A nanobody against a bacterial SRPBCC family protein

The target was a bacterial protein of the SRPBCC family, possibly a single domain of it, with this sequence: MRRYIHETVVSTPPESLFRAITELTHWPRWDPELESIEHDGALAPGTRFFLTPRGGPRVRMSIEKAEAPSCFSDLSHLPLATLRTVHEFHPVPGGGTRVRLTLEVFGPLGFLWDRLLVRKQAAGAEAQTRAFVRHVEQRS

The site of interest brought together a stretch of helix and the loops and strand segments beside it. The binder was a nanobody, which began with this sequence: EVQLVESGGGQVETGGSLRLSCQASGSLSSFAAMAWFRQRPGKEREFVATIMLSDGSTTYGSSVKGRFTISRDNAKSTVYLQMNSLKPEDTAVYYCYALRLLRGSWGQGTQVTVSS

In silico complex, binder last:
């Protein structure tokens, strides 16, 4: 199992961040690696949805946890591996929000997917988080 | 649509050697990785070895490290598993696996039987 954690502090309230991260069909608006999301709006644990990265193919996804306003967790079902992506939003003293992104890959080929994909996603976490927050702030 | 054909299985005595082959349809350069898995009697399919086709780096399962070697021949579009110092617990169906983009493909498997 390999885990990557990225944190940054932003001025955006946790409620705004949580609302935006749970608008799954809007993810391509701030994540340039995504072409589309197919999601019916349900947020219950176990809800399935589909993510199509640019260049395909379509990836099977499920929601692991959606606990407003502090946590959204999803699972990417890769060949012989699972990638868990956790967004956490916690208030900090002084009025900001700590945004934590955790990427965790496991399964029989977890080490392979770490080398092929997840390391690169983790290396881009700061830029992705800034793009996400900018997207949220432009809506408010 | 990737086709994988394993060969080289058979029966061998404890301490013996076998070489498995997996021939892929198309060029190996089109894959991110190729791997071997095995399913021992009454067990779930388990990882044996993998090779990253971009740089040739290899990774092995702990039970086979030092005894098994994965390699490739790009001209023949083939990946090999050299199995040395075989033990009865290596008895399994061995499966070739190829990963292209986000899609994995399996071969049909080849039986390896190690007698005591």
């Amino acid at each position: 199992m390999r885990r990557y954690i990225h944190e940054t502090v932003v001025s955006t309230p946790p409620e705004s961040l949580f609302r935006a991260i749970t608008e799954l069909t809007h993810w391509p608006r701030w994540d340039p690696e995504l072409e589309s999301i197919e999601h019916d709006g349900a947020l219950a644990p176990g809800t399935r949805f589909f993510l199509t990265p640019r260049g395909g193919p379509r990836v099977r996804m499920s929601i692991e946890k959606a606990e407003a306003p502090s946590c959204f967790s999803d699972l990417s079902h890769l060949p012989l591996a699972t990638l868990r992506t956790v967004h956490e939003f916690h208030p900090v003293p002084g009025g900001g929000t700590r945004v934590r992104l955790t990427l965790e890959v496991f399964g029989p080929l977890g080490f392979l997917w770490d080398r092929l994909l997840v390391r690169k996603q983790a290396a881009g976490a700061e830029a992705q988080t800034r793009a996400f927050v900018r997207h949220v702030e432009q809506r408010s | 649509e990737v086709q994988l054909v394993e060969s080289g299985g058979g029966q061998v005595e404890t301490g013996g050697s076998l070489r498995l082959s997996c021939q892929a349809s198309g060029s190996l350069s089109s894959f991110a990785a190729m791997a071997w898995f095995r399913q021992r009697p009454g067990k779930e399919r388990e990882f044996v070895a993998t090779i990253m086709l971009s740089d040739g780096s290899t990774t092995y399962g702990s039970s086979v490290k030092g005894r098994f070697t994965i390699s490739r021949d790009n001209a023949k579009s083939t990946v090999y598993l050299q199995m040395n110092s075989l033990k009865p617990e290596d008895t399994a169906v061995y499966y070739c696996y190829a990963l292209r983009l986000l899609r994995g493909s399996w071969g049909q498997g080849t039986q390896v039987t190690v007698s005591s």

Residues are numbered sequentially along each chain, not by an antibody scheme. Nothing here was measured: the structures were predicted, and each change in binding reflects how a model rated that variant's interface.

The first candidate carried the swap L99F, in the binder's CDR3, and was less likely to bind than the starting design, by the model. Neither version could be placed reliably on the target, so there were no contacts to explain the difference.

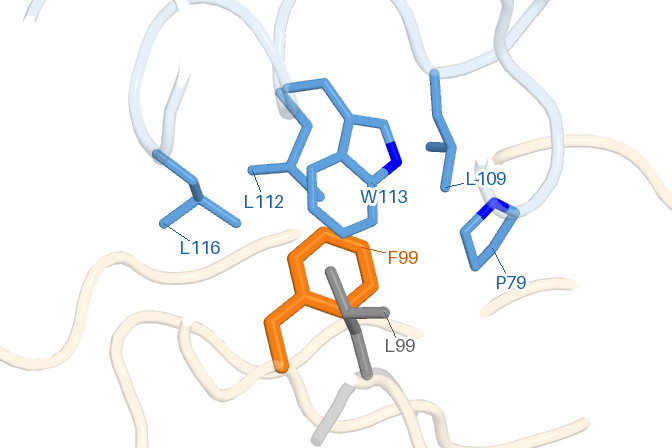
The L99F swap near target Pro79, Leu112 and Trp113, with the old side chain in gray, the new one in orange and target residues in blue. Each close-up shows one of several predicted models, with close polar atoms joined by dashes; some don't hold up in repeat predictions, and the text doesn't count them.

At the same position, L99Y was also predicted to weaken binding. The placement remained uncertain, leaving the cause unclear, and the starting design stayed the running best.

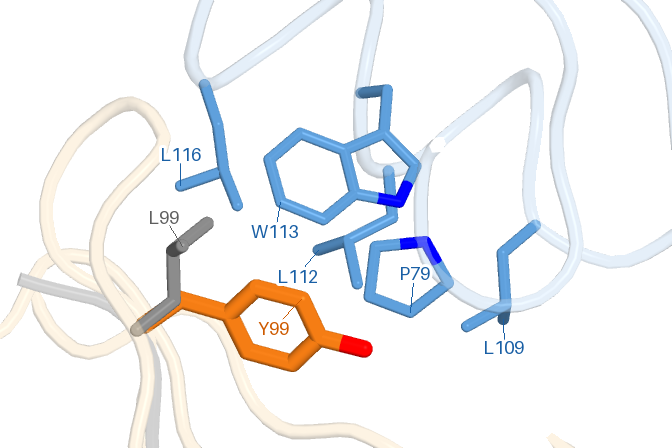
L99Y near target Pro79, Leu112 and Trp113, with the old binder laid onto the new pose.

Further along CDR3, G104D was strongly favored by the calculation and became the running best. The model now settled on a pose, in which the binder's Asp104 lay against Pro79 in a target loop. Glycine leaves a backbone very flexible, so aspartate may have helped by restricting the shape of CDR3 as well as by supplying a side chain.

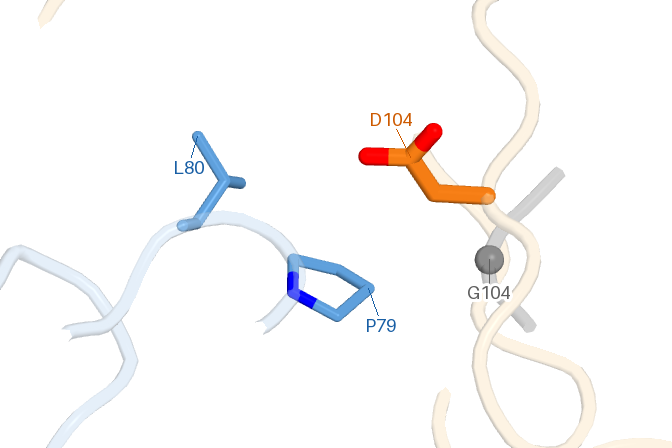
G104D with target Pro79 and Leu80.

The next candidate combined S57D in CDR2 with L101R in CDR3, and was predicted to strengthen binding greatly. The binder's Ser57 had made a hydrogen bond to target Arg115, whereas Asp57 rested against that arginine and formed a salt bridge with it. The binder's Leu101 had touched target Pro57. Arg101 kept that contact, added Gly56, and hydrogen bonded to the target backbone at Arg54 and Gly56. The binder's Arg103 also came to lie against Pro57.

Both swaps made chemical sense, since a carboxylate complements a positive charge and arginine can donate hydrogen bonds to a loop's exposed carbonyls. Because they arrived together, neither could take the credit alone. Both were carried forward with G104D.

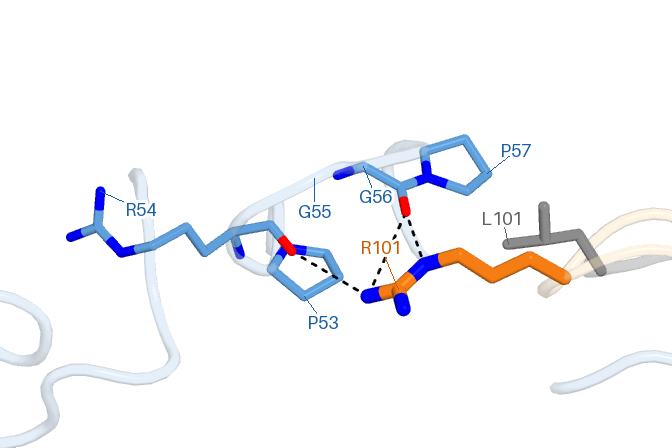
L101R beside the target stretch from Pro53 to Pro57.

With Y97L, at the start of CDR3, the nanobody was far less likely to bind, by the model. Its Tyr97 had nestled against target Leu80 and Leu109, which the leucine only grazed. Binder Asp57 also lost its packing against target Arg115, as did binder Arg101 against target Pro57. Being hydrophobic was apparently not enough without the reach of the ring.

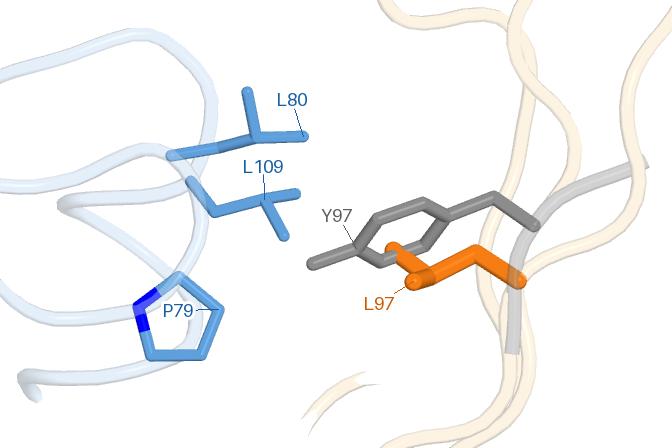
Y97L with target Pro79, Leu80 and Leu109.

The calculation strongly disfavored L102V, also in CDR3. The binder's Leu102 had sat among target Pro53, Pro57, Val59 and Trp113, a nonpolar cluster. Valine no longer reached Pro53, and the neighboring binder Arg103 came away from Pro57. The shorter side chain probably left this space underfilled.

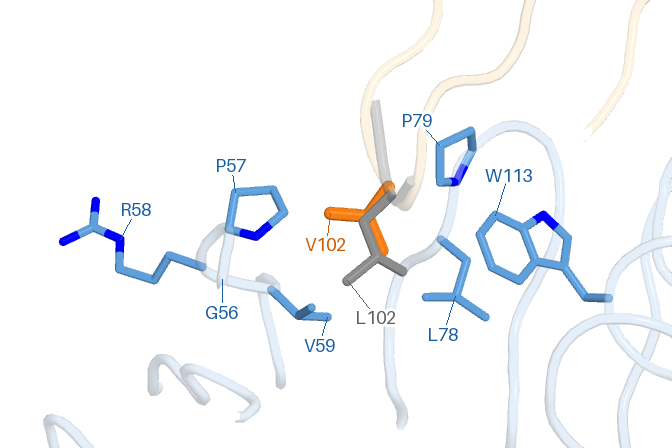
L102V with target residues including Pro57, Val59 and Trp113.

Back at position 97, Y97S was predicted to weaken binding sharply. Where tyrosine had met target Leu80 and Leu109, the serine variant had no dependable pose at all. A small polar group presumably could not cover those leucines.

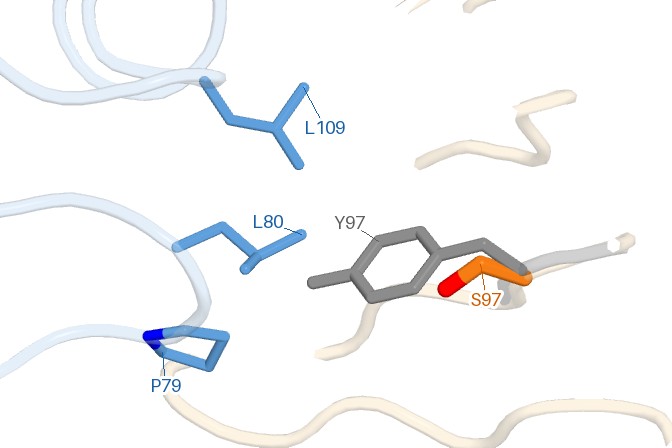
The Y97S variant laid onto the earlier design's pose, with target Pro79, Leu80 and Leu109.

The paired swaps R101S and R103F left predicted binding about the same, and were not kept. The binder's Ser101 lacked the arginine's hydrogen bonds to the target backbone and only brushed target Pro57 and Trp113. Binder Phe103 lay against Pro57, as Arg103 had. An aromatic ring on proline may have offset the loss, or those hydrogen bonds may have mattered little; this candidate could not separate the two readings.

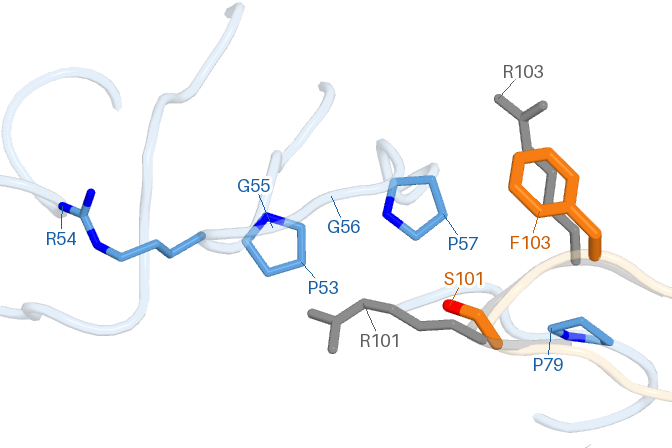
R101S and R103F with target Pro53 through Pro57, and Pro79.

Next came L102W, which made binding much less likely in the model. Tryptophan kept all of the leucine's partners and added target Gly56, Leu78 and Leu117. Next door, however, binder Arg101 lost its hydrogen bond to Gly56 and its contact with Pro57. The bulky indole may have pushed CDR3 out of position, so that touching more of the target gave a poorer fit.

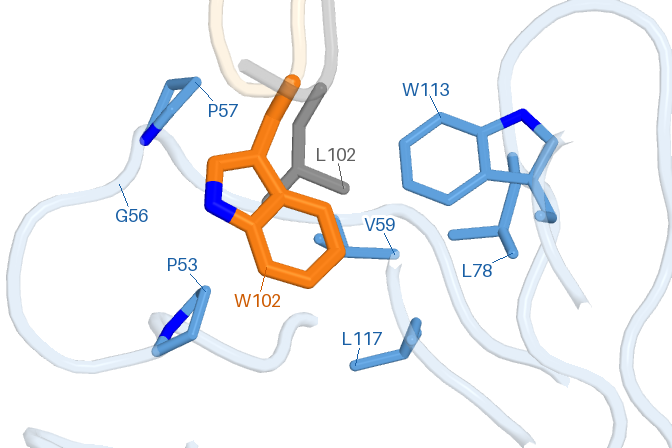
L102W among target Pro53, Gly56, Pro57, Val59, Leu78, Trp113 and Leu117.

A candidate carrying both L99I and D104V was heavily disfavored by the calculation. The binder's Leu99 had contacted target Pro79 and Trp113, while isoleucine traded Pro79 for Leu112. Binder Val104 stayed on Pro79 and added Trp113. Elsewhere, binder Phe47 and Tyr97 both parted from target Leu109, and binder Arg101 lost its hydrogen bond to target Gly56. Both new side chains branch close to the backbone and might have shifted how the nanobody sat, but neither could be blamed individually.

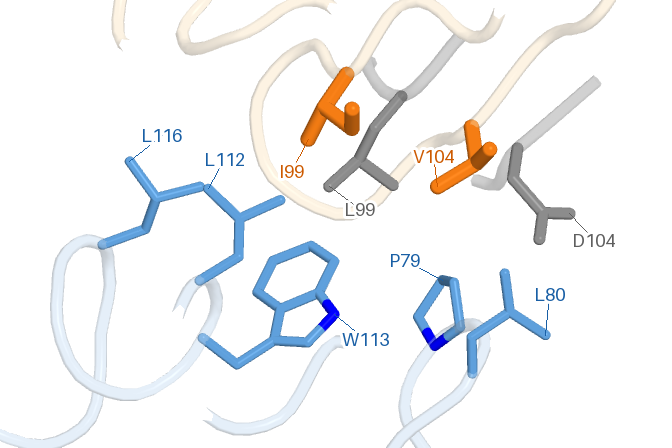
L99I and D104V with target residues including Pro79, Leu112 and Trp113.

For L102R, the prediction was much weaker binding. Arginine still met target Pro53, Pro57 and Trp113 but missed Val59, and binder Arg101 lost its hydrogen bond to target Arg54 and its contact with Pro57. The likely cost was placing a charge in nonpolar surroundings.

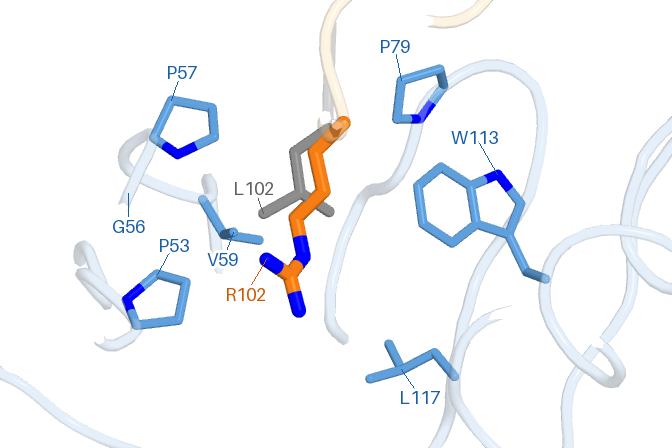
L102R with target residues including Pro53, Pro57, Val59 and Trp113.

The Y97R candidate was far less likely to bind, according to the model, which could no longer place it with confidence. Arginine is long, but its charged tip would be a poor partner for target Leu80 and Leu109. Taken with leucine and serine, it suggested that this position needed the tyrosine's broad aromatic face.

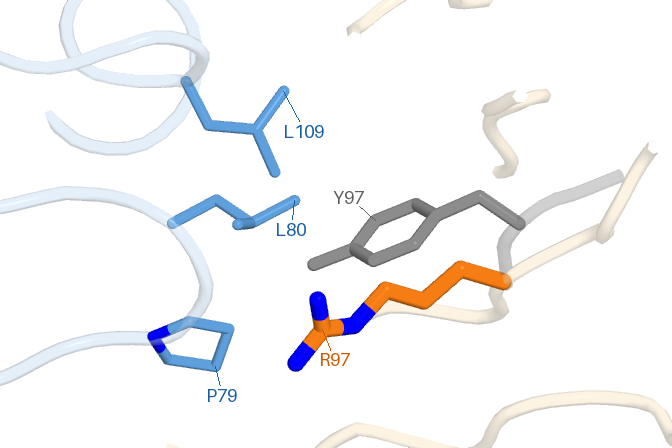
Y97R with target Pro79, Leu80 and Leu109.

In CDR2, D55E made no real difference to predicted binding, and the running best stood. The binder's Asp55 had formed a salt bridge with target Arg115, while glutamate found no lasting contact. That bridge seemed dispensable, perhaps because binder Asp57 already paired with the same arginine.

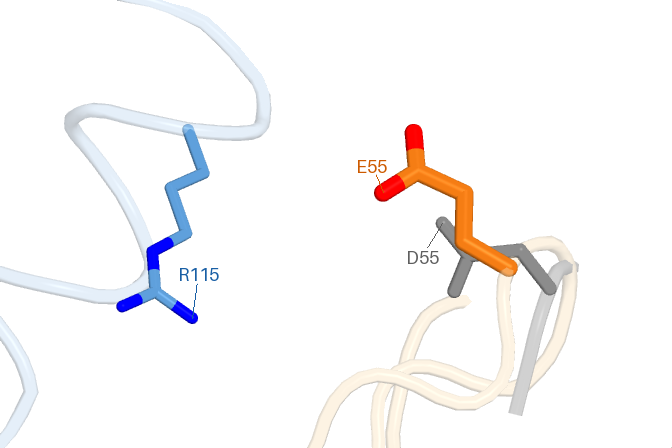
D55E with target Arg115.

Nearby, T59N was predicted to weaken binding. Threonine and asparagine both lay against target Phe111, but with the swap, binder Asp57 and Arg101 lost their packing on target Arg115 and Pro57, respectively. Threonine's methyl group may have suited the ring better than an amide, though the local contact alone did not explain the result.

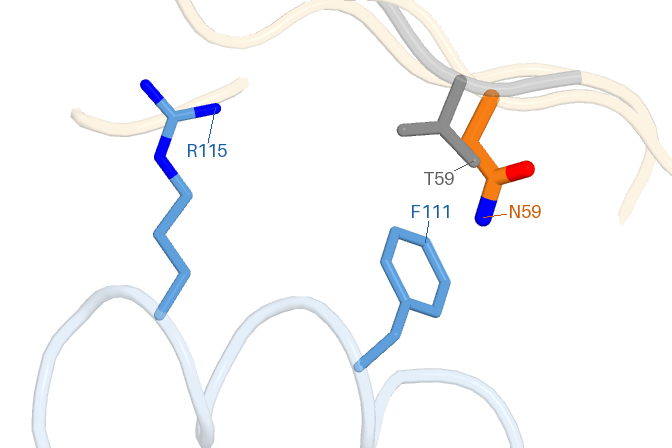
T59N with target Phe111 and Arg115.

The swap L102F was favored by the calculation and became the running best. Phenylalanine kept the leucine's contacts with target Pro53, Pro57, Val59 and Trp113 and extended to Leu78. Binder Arg101 retained its hydrogen bonds and its contact with Pro57. The ring appeared to fill the space more fully than valine or leucine, without the bulk of tryptophan or the charge of arginine.

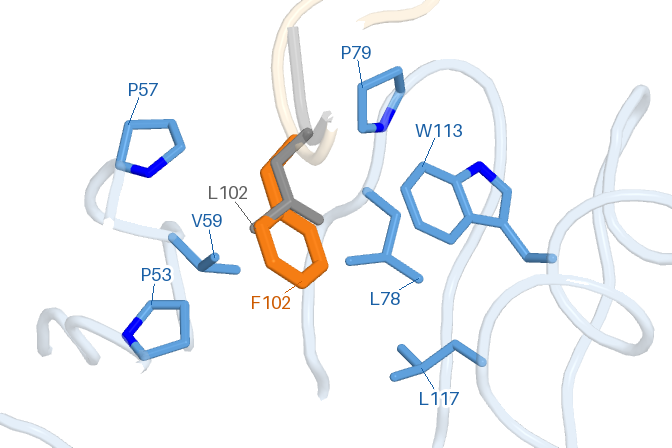
L102F with target residues including Pro53, Pro57, Val59, Leu78 and Trp113.

That candidate was the best overall. It carried S57D, L101R, L102F and G104D, had a confidently modelled interface, and was predicted to be far more likely to bind than the starting design. Its sequence was: EVQLVESGGGQVETGGSLRLSCQASGSLSSFAAMAWFRQRPGKEREFVATIMLSDGDTTYGSSVKGRFTISRDNAKSTVYLQMNSLKPEDTAVYYCYALRRFRDSWGQGTQVTVSS

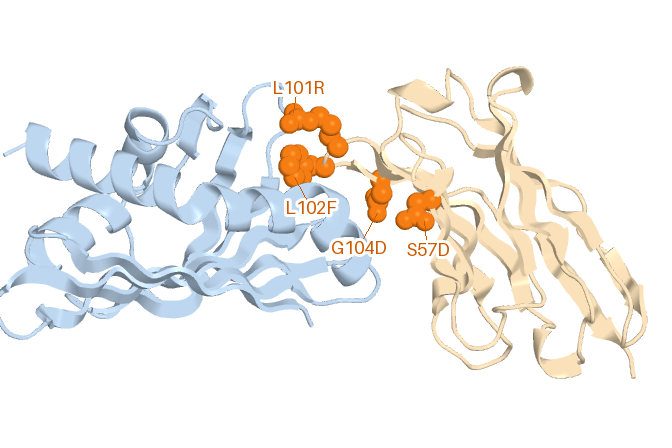
The whole final complex, with the target in pale blue, the binder in pale orange and the side chains that differ from the start as orange spheres.

So what did this target want from a binder? The predictions favored a closely fitted hydrophobic surface. In CDR3, that meant Tyr97 on target Leu80 and Leu109, Leu99 on target Pro79 and Trp113, and Phe102 in the cluster around target Pro57, Val59 and Trp113. The binder's framework residues Phe37, Phe47 and Trp106 extended this surface over target Leu80, Leu109 and Phe111, while its Ala32, Ala33, Thr50 and Met52 met the helix, although none of these supporting residues was varied.

Around that core, the model preferred aspartate to glycine at binder position 104 and threonine to asparagine at 59. It also favored, as a pair, binder Asp57 facing target Arg115 and binder Arg101 reaching the target's loop backbone, though serine at 101 did about as well when accompanied by phenylalanine at 103. The predictions argued against giving up the ring at 97, against combining isoleucine at 99 with valine at 104, and against a short, oversized or charged side chain at 102.